Designing a minibinder for a Chryseobacterium SEC-C domain-containing protein

Target sequence: MAKQVIKNDFNKAALKYPKIKLFWEEDNFICRGSVDIFDKMNVYWDSFNIKIVINIKKYPYYFPVVYLEDARIPKNEKRHIHSDNSCCVEVEQKQSLRARKGITILQFLDEYVVPYFANQLYFEKEKMWANGDYQHGFDGKLQDYFEMTGIKNLLELQYLLSNLEKTFNLKMYEVCFCGSGKKLKYCHKESLKKILSLPKTQIGNDLNAIESMMSKR

Starting binder: MLSPEEKKFEQRQLRMLRSLKRQGFLSGDLSGTSASDVAVVESFKKQLSKNYKDFSPKAKELVEKIMR

Here is the predicted structure of the unmutated complex.
């Protein structure tokens, strides 16, 4: 009974995603293959090789896990991909809430997989995450930087980030980087501590993205 | 001999300088540039001048070529 429902739902998904195939394991089923990414105007952007793992007995009331089966995306938390190649397509609490309504193979592909990889492609091509989702877009990260620092000028933010290694030994009575004229101790000490706690690779990648944006102006 | 940290700082200074040159901020005519951008450019130039003495000979040469 469960396998026939899964086969029927897979066949519906395969009409839209014809390069995926269904495989059976003891406790899970697997949807594996290539997924083509189109934008809202139906323009082809790129393709990704993926594996989706779903519990047979709990389907469709179980949030699937999707793995990336190519090397296109660096494996780190800021790119929302784990070291085991599982993709962070949604926060756990929201996953549980969505799964309570039932989520089919086609719904998972449409609502989570395609938008996740579309976001990754926007980042790769624009050096920015798409607008409208702070947890997935570089514009949201810029807004976080602006809120933490009070810096509203992108060139000034570029200048700050270019200095971070030198500024690790900041003297708290020196003038703050925000241009207020206040001493750092009384201005942005806590914001700077938060920025300095970020992974070094994240700061470097963010600087690269900012420099790319500035060059297009 | 440069530490890895000193080498990274040097490279970031050069990257910022190249970025300013590509954007036209090093040409000397900043009419039409916002006051806030001019202030950032001048602040960077002061920082570069203070740190220049500590750069490697290769980096000093690159700074001079970019500033030409």
């Amino acid at each position: 009974m469960a396998k026939q429902v899964i086969k029927n739902d897979f066949n519906k998904a395969a009409l839209k995603y014809p390069k995926i195939k269904l495989f059976w394991e003891e406790d899970n089923f697997i949807c594996r293959g290539s997924v083509d990414i189109f934008d809202k105007m139906n323009v082809y952007w790129d393709s990704f090789n993926i594996k989706i793992v779903i519990n047979i007995k709990k389907y469709p009331y179980y949030f699937p896990v999707v793995y990336l089966e190519d090397a296109r995306i660096p494996k780190n938390e800021k790119r929302h991909i784990h070291s085991d190649n599982s993709c962070c397509v949604e926060v756990e609490q929201k996953q549980s809430l969505r799964a309570r309504k039932g989520i089919t193979i086609l719904q998972f592909l449409d609502e989570y997989v395609v938008p996740y990889f579309a976001n990754q492609l926007y980042f790769e091509k624009e050096k920015m995450w798409a607008n409208g989702d702070y947890q997935h877009g570089f514009d949201g990260k810029l807004q976080d930087y602006f809120e933490m620092t009070g810096i509203k000028n992108l060139l000034e933010l570029q200048y700050l980030l270019s200095n971070l290694e030198k500024t690790f030994n900041l003297k708290m009575y020196e003038v703050c980087f925000c241009g207020s004229g206040k001493k750092l101790k009384y201005c942005h000490k806590e914001s700077l501590k938060k920025i300095l706690s970020l992974p070094k690779t994240q700061i470097g990648n963010d600087l690269n993205a900012i420099e790319s944006m500035m060059s297009k102006r | 001999m440069l530490s890895p940290e000193e080498k990274k700082f040097e490279q970031r200074q050069l990257r910022m300088l190249r970025s300013l040159k590509r954007q036209g901020f090093l040409s000397g005519d900043l009419s039409g540039t916002s006051a806030s951008d001019v202030a950032v450019v001048e602040s960077f130039k002061k920082q570069l001048s203070k740190n220049y003495k500590d750069f490697s000979p290769k980096a000093k040469e690159l700074v001079e070529k970019i500033m030409r």

Nothing here was measured in an experiment: all structures and binding effects are computational predictions.

1. What happens with E5→R and R12→Y in the binder's first helix and Q47→N in its second? The starting design, our first reference, has no reliable placement on the target, so these residues have no known partners. Prediction: The variant scores about the same. It cannot be placed reliably either, and the reference stays.

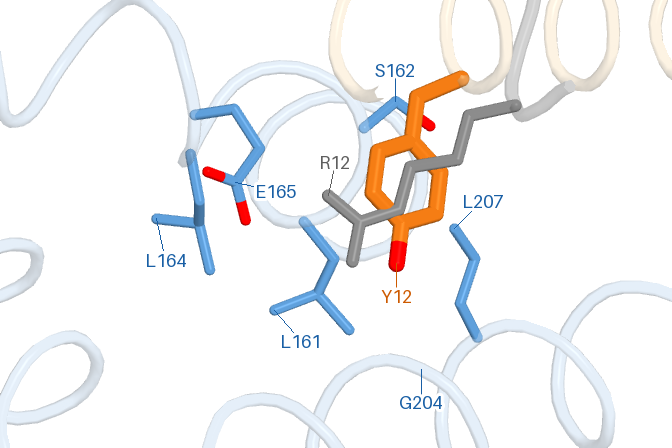
R12→Y near target S162, E165 and L207, with the old side chain gray, the new one orange and target residues blue. These views use one predicted model apiece and draw its polar contacts as dashes; a bond that most other predictions lack is treated as absent in the text.

2. How does the binder respond to F9→D and S19→N in the first helix, with F44→M in the second? Again, the old residues have no defined contacts. Prediction: The variant scores below the reference. Neither design has a dependable pose, so contacts cannot explain the drop.

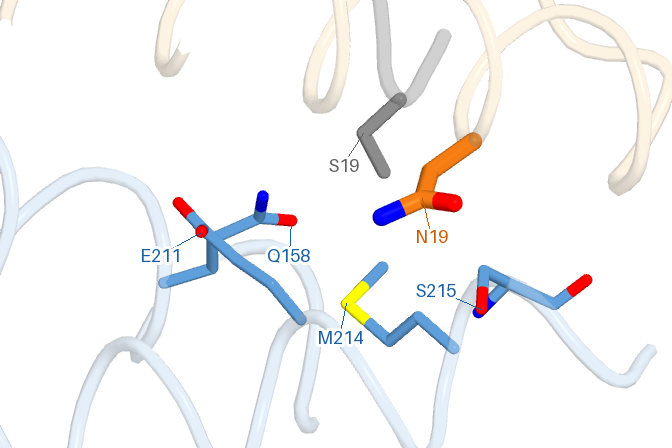
S19→N with target Q158, E211, M214 and S215.

3. What about E6→D and R22→K in the first helix and D37→L in the second, starting from the same unplaced binder? Prediction: The variant is far more likely to bind, by the model, and becomes the reference. It now has a defined pose. D6 forms a salt bridge with target K166, and K22 hydrogen-bonds to the backbone of target S215. L37 rests against target L155 and E156, with a backbone hydrogen bond to the latter. Replacing an acid with leucine plausibly removes repulsion from E156 and covers the nonpolar L155, though the three mutations share the credit.

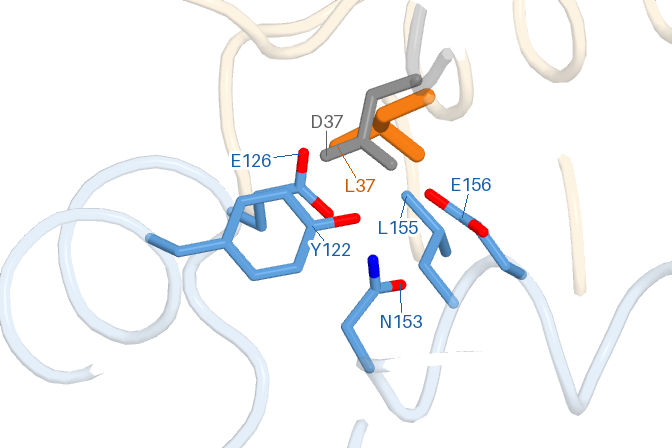
D37→L with target N153, L155 and E156.

4. What follows from F9→H, R15→K and the loop mutation F25→L? In the reference, F9 lies against target K166, R15 packs and forms a salt bridge with target E211, and F25 contacts target L155. Prediction: The variant scores far below the reference and is set aside. No reliable pose remains. The smaller, more polar histidine may cover the hydrocarbon stem of K166 less well, but its effect cannot be separated from the others.

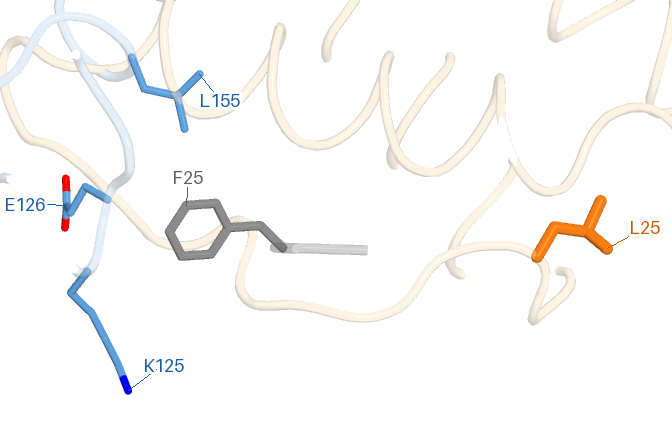
F25→L with target K125, E126 and L155.

5. What do D6→Q, S19→A and V40→L do? D6 pairs with target K166, S19 hydrogen-bonds to target Q158, and V40, in the second helix, sits against target E156 and Y159. Prediction: Binding is predicted to be much weaker, and the reference is unchanged. The binder loses its defined placement. Glutamine lacks the charge for a salt bridge, alanine lacks a hydroxyl, and leucine may crowd the space valine fills. Any of these could be responsible.

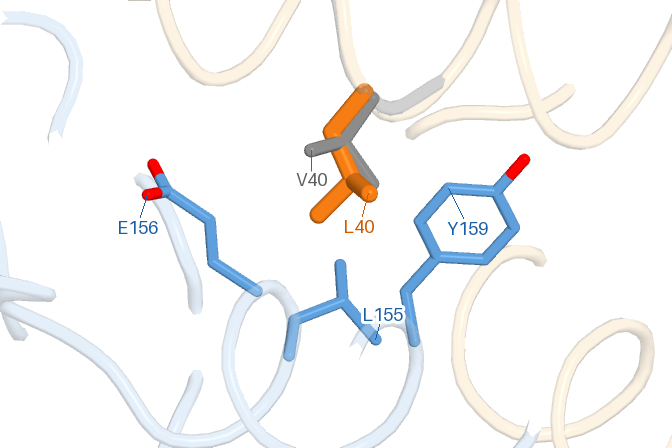
V40→L with target L155, E156 and Y159.

6. How does R15→K fare alongside the loop mutations F25→M and T33→K? R15 has its salt bridge and packing with target E211, F25 meets target L155, and T33 has no lasting partner. Prediction: This variant scores above the reference and replaces it. K15 still lies against E211 but loses the salt bridge, M25 only grazes L155, and K33 makes no persistent contact. The gains appear elsewhere: binder Q23 now packs against target L155 and M214, and binder S43 gains a backbone hydrogen bond with target Y159. The helices may be seating better, although the mutated residues' own contacts do not explain why.

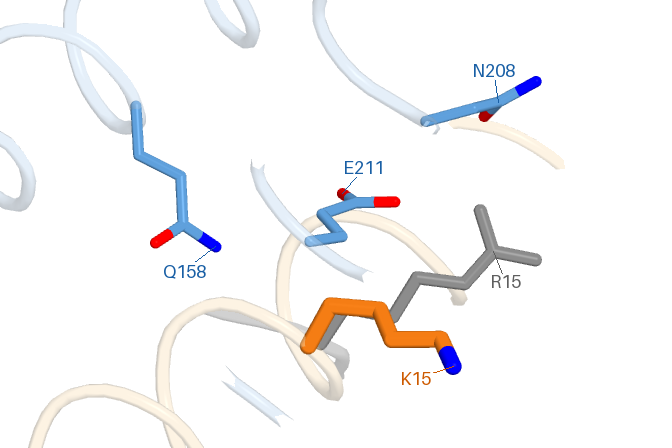
R15→K with target Q158, N208 and E211.

7. What if D6→E, K33→T and L37→D restore three starting residues? D6 pairs with target K166, K33 has no regular partner, and L37 covers target L155 and E156. Prediction: By the model, the variant is much less likely to bind, so the reference holds. The pose becomes uncertain. T33 was compatible with a defined pose in variant 3, which points toward positions 6 and 37. An acid beside E156 is a plausible liability, and the longer glutamate may also meet K166 less well.

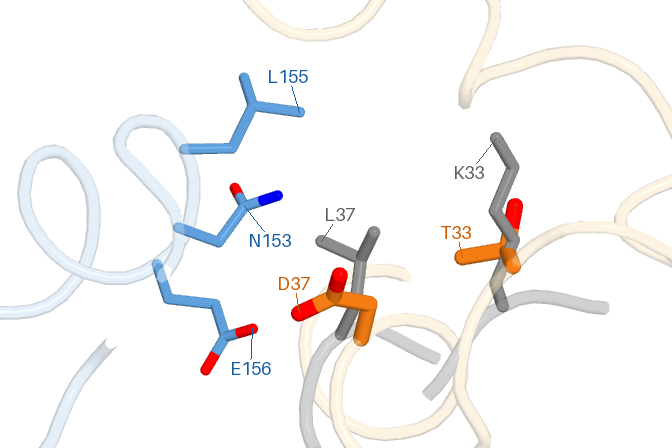
L37→D and K33→T with target N153, L155 and E156.

8. What is the effect of K8→E, R12→P and S19→D, all in the first helix? K8 packs and forms a salt bridge with target E165. R12 bridges target E165 and E211, hydrogen-bonds to N208 and the backbone of G204, and packs against L207 and E211. S19 hydrogen-bonds to target Q158 and touches M214. Prediction: The variant falls far below the reference and is dropped. It has no trustworthy placement. Two positive charges disappear and two negative ones arrive opposite an acidic patch, which probably hurts, and proline may disrupt the helix too.

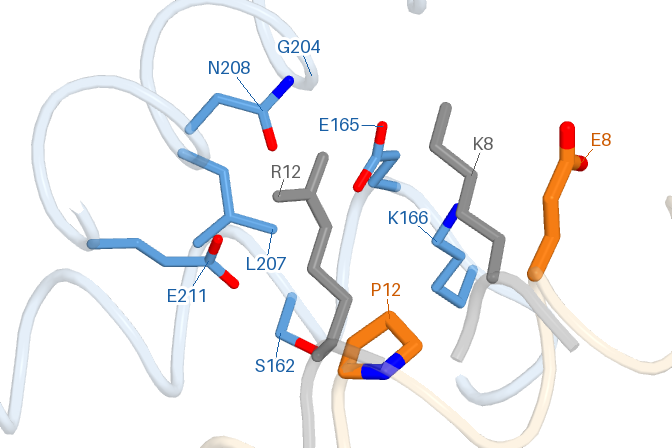
R12→P and K8→E with target E165, G204, L207, N208 and E211.

9. Where do K15→E, M16→L and Q23→D lead? K15 lies against target E211, M16 against target L155, Q158 and Y159, and Q23 against target L155 and M214. Prediction: The variant is predicted to bind far more weakly and is not kept. The pose shifts. E15 and D23 make no lasting contacts, and L16 retains Q158 and Y159 but not L155. Binder K8 loses target E165, and R12 loses its bond to target G204. New contacts, from binder F9 to target E165, L20 to Y159 and S34 to E156, do not compensate. The added acids probably suit neither the negative E211 nor the nonpolar L155 and M214.

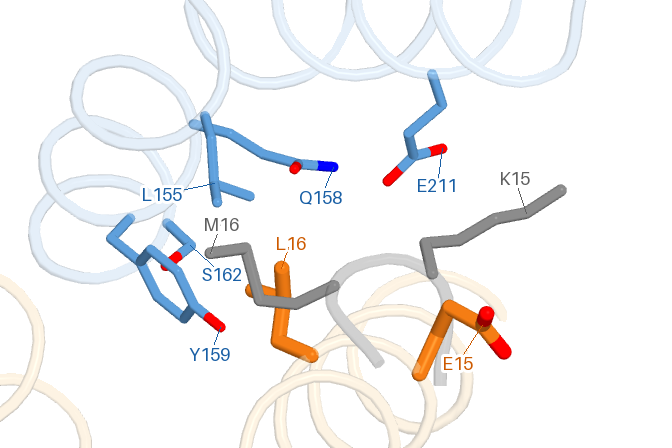
M16→L and K15→E with target L155, Q158, Y159 and E211.

10. How does M16→L behave with F9→W and S19→N? M16 contacts target L155, Q158 and Y159, F9 lies on target K166, and S19 meets target Q158 and M214. Prediction: The variant scores level with the reference, which is retained. W9 and N19 preserve their predecessors' contacts, while L16 again misses L155. Binder K22 gains a hydrogen bond to the backbone of target M214, but K8 loses its packing on target E165, Q23 its packing on M214, and S43 its backbone bond with Y159. These similar side chains seem tolerable together, making the acids the likelier problem in variant 9.

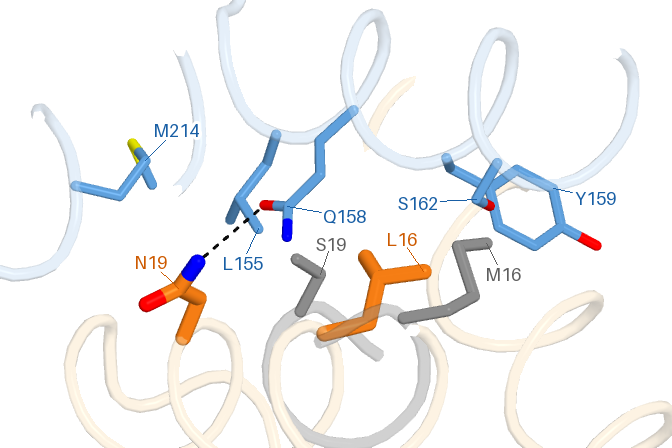
M16→L and S19→N with target L155, Q158, Y159 and M214.

11. What comes of F9→E, R12→L and F44→E? F9 rests on target K166, R12 links target E165, E211 and their neighbors, and F44, in the second helix, rests on target Y159. Prediction: The model makes this variant far less likely to bind, and the reference stands. No dependable pose is found. Leucine cannot reproduce arginine's polar bonds, and the glutamates replace aromatic packing surfaces. Any attraction between E9 and K166 is apparently insufficient.

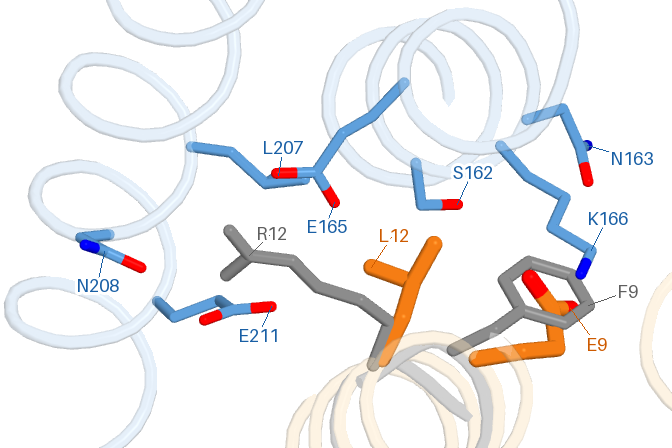
R12→L and F9→E with target E165, K166, L207 and E211.

12. What changes with K22→S, S31→D and Q47→H? K22 hydrogen-bonds to the backbone of target S215 and lies against R217, the loop residue S31 has no persistent partner, and Q47 hydrogen-bonds to target N163. Prediction: The variant scores far below the reference and is not carried forward. The binder shifts, S22 and D31 make no stable contacts, and H47 only brushes target Y159. Binder S43 also loses its backbone bond with Y159. Serine is probably too short to reach S215, and histidine seems a poor stand-in for the flexible amide at 47.

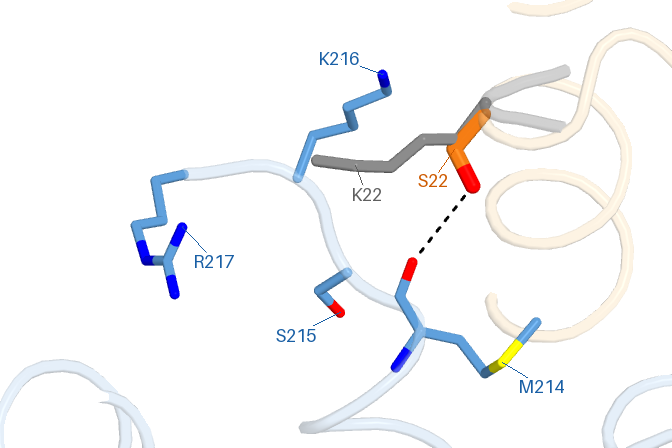
K22→S with target M214, S215, K216 and R217.

13. What results from F9→H, R12→K and K15→W? These first-helix residues contact target K166, the patch spanning E165 and E211, and E211 itself, respectively. Prediction: Much weaker binding is predicted, leaving the reference in place. The variant cannot be positioned reliably. Lysine keeps the charge at 12 but lacks arginine's broad, forked hydrogen-bonding group. That may matter, but so may the bulky W15, and H9 also appeared when variant 4 lost its pose.

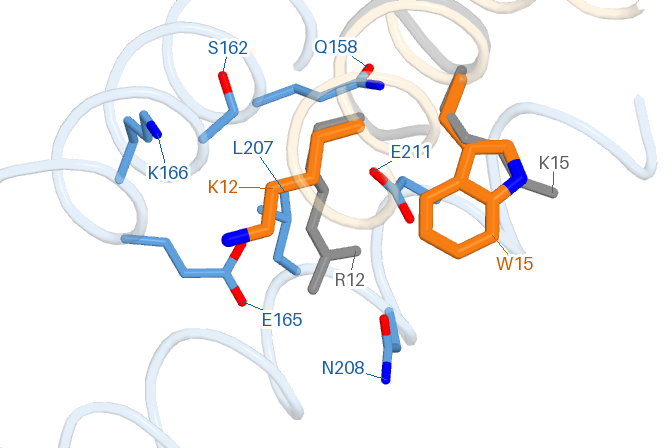
R12→K and K15→W with target Q158, E165, N208 and E211.

14. How do F9→W, M16→V and Q47→I combine? F9 packs against target K166, M16 spans target L155, Q158 and Y159, and Q47 bonds to target N163. Prediction: This variant is much less likely to bind, by the model, and is discarded. Its placement is uncertain. Since variant 10 tolerated W9, suspicion falls on the other mutations. Valine is short and branched close to the backbone, so it may fill methionine's space poorly, and isoleucine's side chain cannot hydrogen-bond to N163.

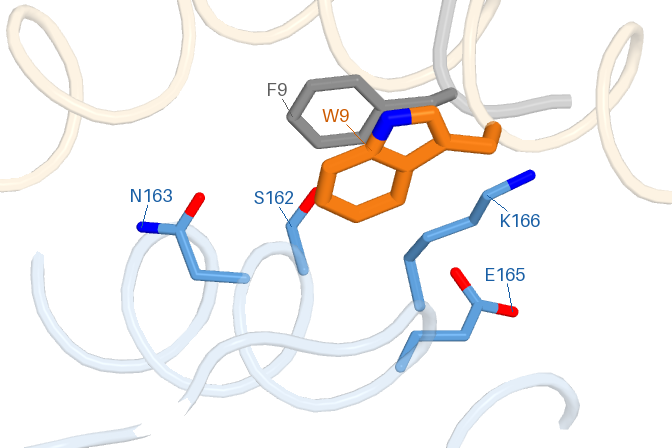
F9→W with target S162, N163, E165 and K166.

15. What about E5→M, R12→F and F44→M? E5 only skims target K166, R12 makes its salt bridges with target E165 and E211, and F44 contacts target Y159. Prediction: The variant scores far below the reference, which stays. A reliable pose is again missing. Phenylalanine offers neither charge nor hydrogen-bond donors to the acidic patch, a likely cost, although losing the ring at 44 may contribute.

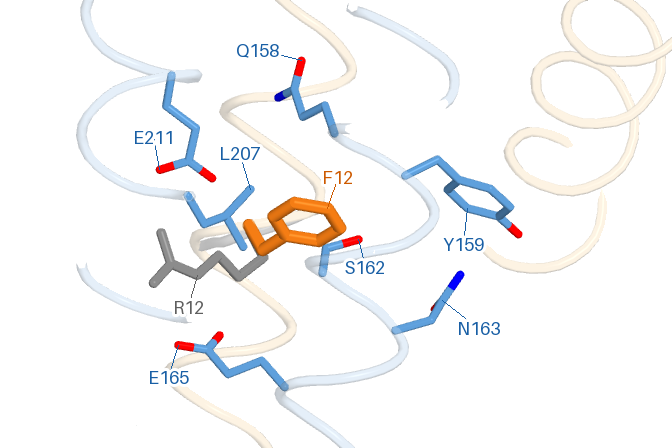
R12→F with target S162, E165, L207 and E211.

16. What happens with F9→Y, R12→Y and M16→L? F9 meets target K166, R12 the patch around target E165 and E211, and M16 target L155, Q158 and Y159. Prediction: The variant is expected to bind far more weakly and is not adopted. It has no well-defined pose. Variant 10 tolerated both L16 and a larger ring at 9, so R12→Y is the likeliest cause: tyrosine can hydrogen-bond but cannot form the salt bridges.

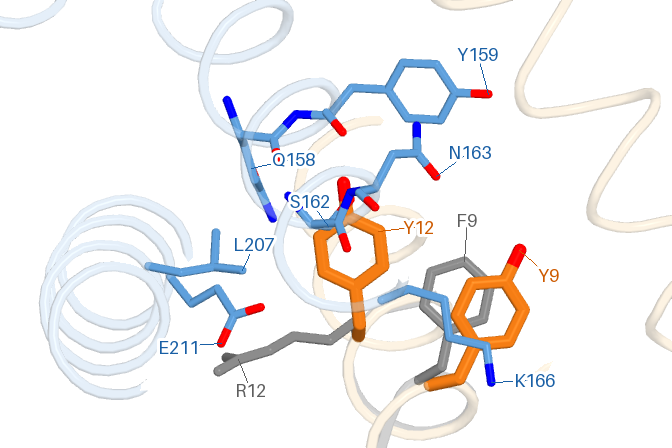
R12→Y and F9→Y with target S162, K166, L207 and E211.

17. What do S19→T, K22→G and Q23→H do near the end of the first helix? S19 contacts target Q158 and M214, K22 reaches target S215 and R217, and Q23 lies against target L155 and M214. Prediction: The variant scores below the reference and does not replace it. The pose shifts. T19 keeps serine's contacts and adds packing against Q158, while H23 packs against M214 and bonds to its backbone but leaves L155. G22 has no lasting contact, and binder L37 loses its packing on target E156. As in variant 12, losing the long side chain at 22 may loosen this end of the helix.

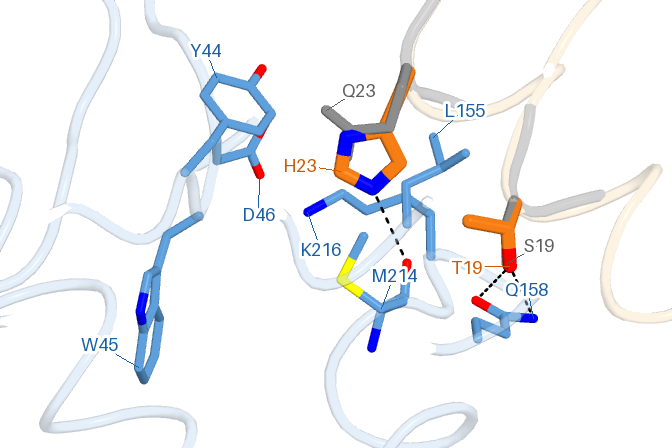
Q23→H and S19→T with target L155, Q158, M214 and K216.

The best design overall is variant 6, which carries E6→D, R15→K, R22→K, F25→M, T33→K and D37→L. It scores far above the start and has a confidently predicted interface.

Final binder: MLSPEDKKFEQRQLKMLRSLKKQGMLSGDLSGKSASLVAVVESFKKQLSKNYKDFSPKAKELVEKIMR

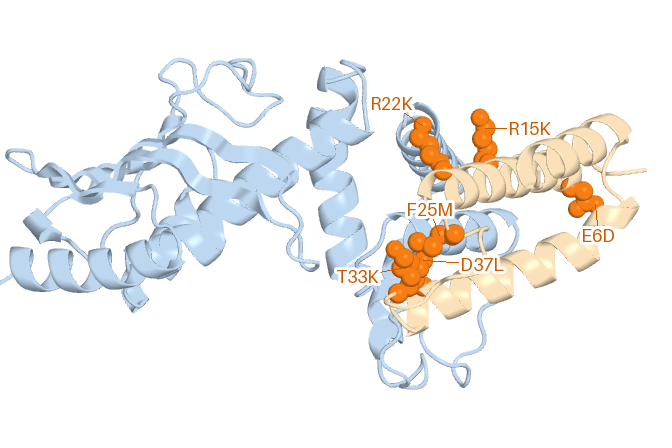
The final complex, with the target pale blue, the binder pale orange and side chains that differ from the start as orange spheres.

What does this target want from a binder? Because mutations came in groups, these preferences are inferences. On the first helix, the predictions favor arginine at 12, between target E165 and E211; every replacement tried in the docked binder came with loss of the pose. Lysines at 8 and 15 flank it, while aspartate at 6 and a large aromatic ring at 9 meet target K166. Position 16 suits methionine or leucine against target Q158 and Y159, and position 19 a small, neutral hydrogen-bonding residue for Q158. Binder L20 and Q23 cover target L155, and a long lysine at 22 reaches the backbone of target S215.

On the second helix, the predictions favor leucine at 37 against target L155 and E156, and V40, S43 and F44 around target Y159. Serine at 36 and glutamine at 47 supply hydrogen bonds to target E156 and N163. The predictions disfavor acids facing the target's glutamates or nonpolar patches, as at binder positions 8, 15, 23 and 37, along with proline in the first helix and short side chains at 16 or 22.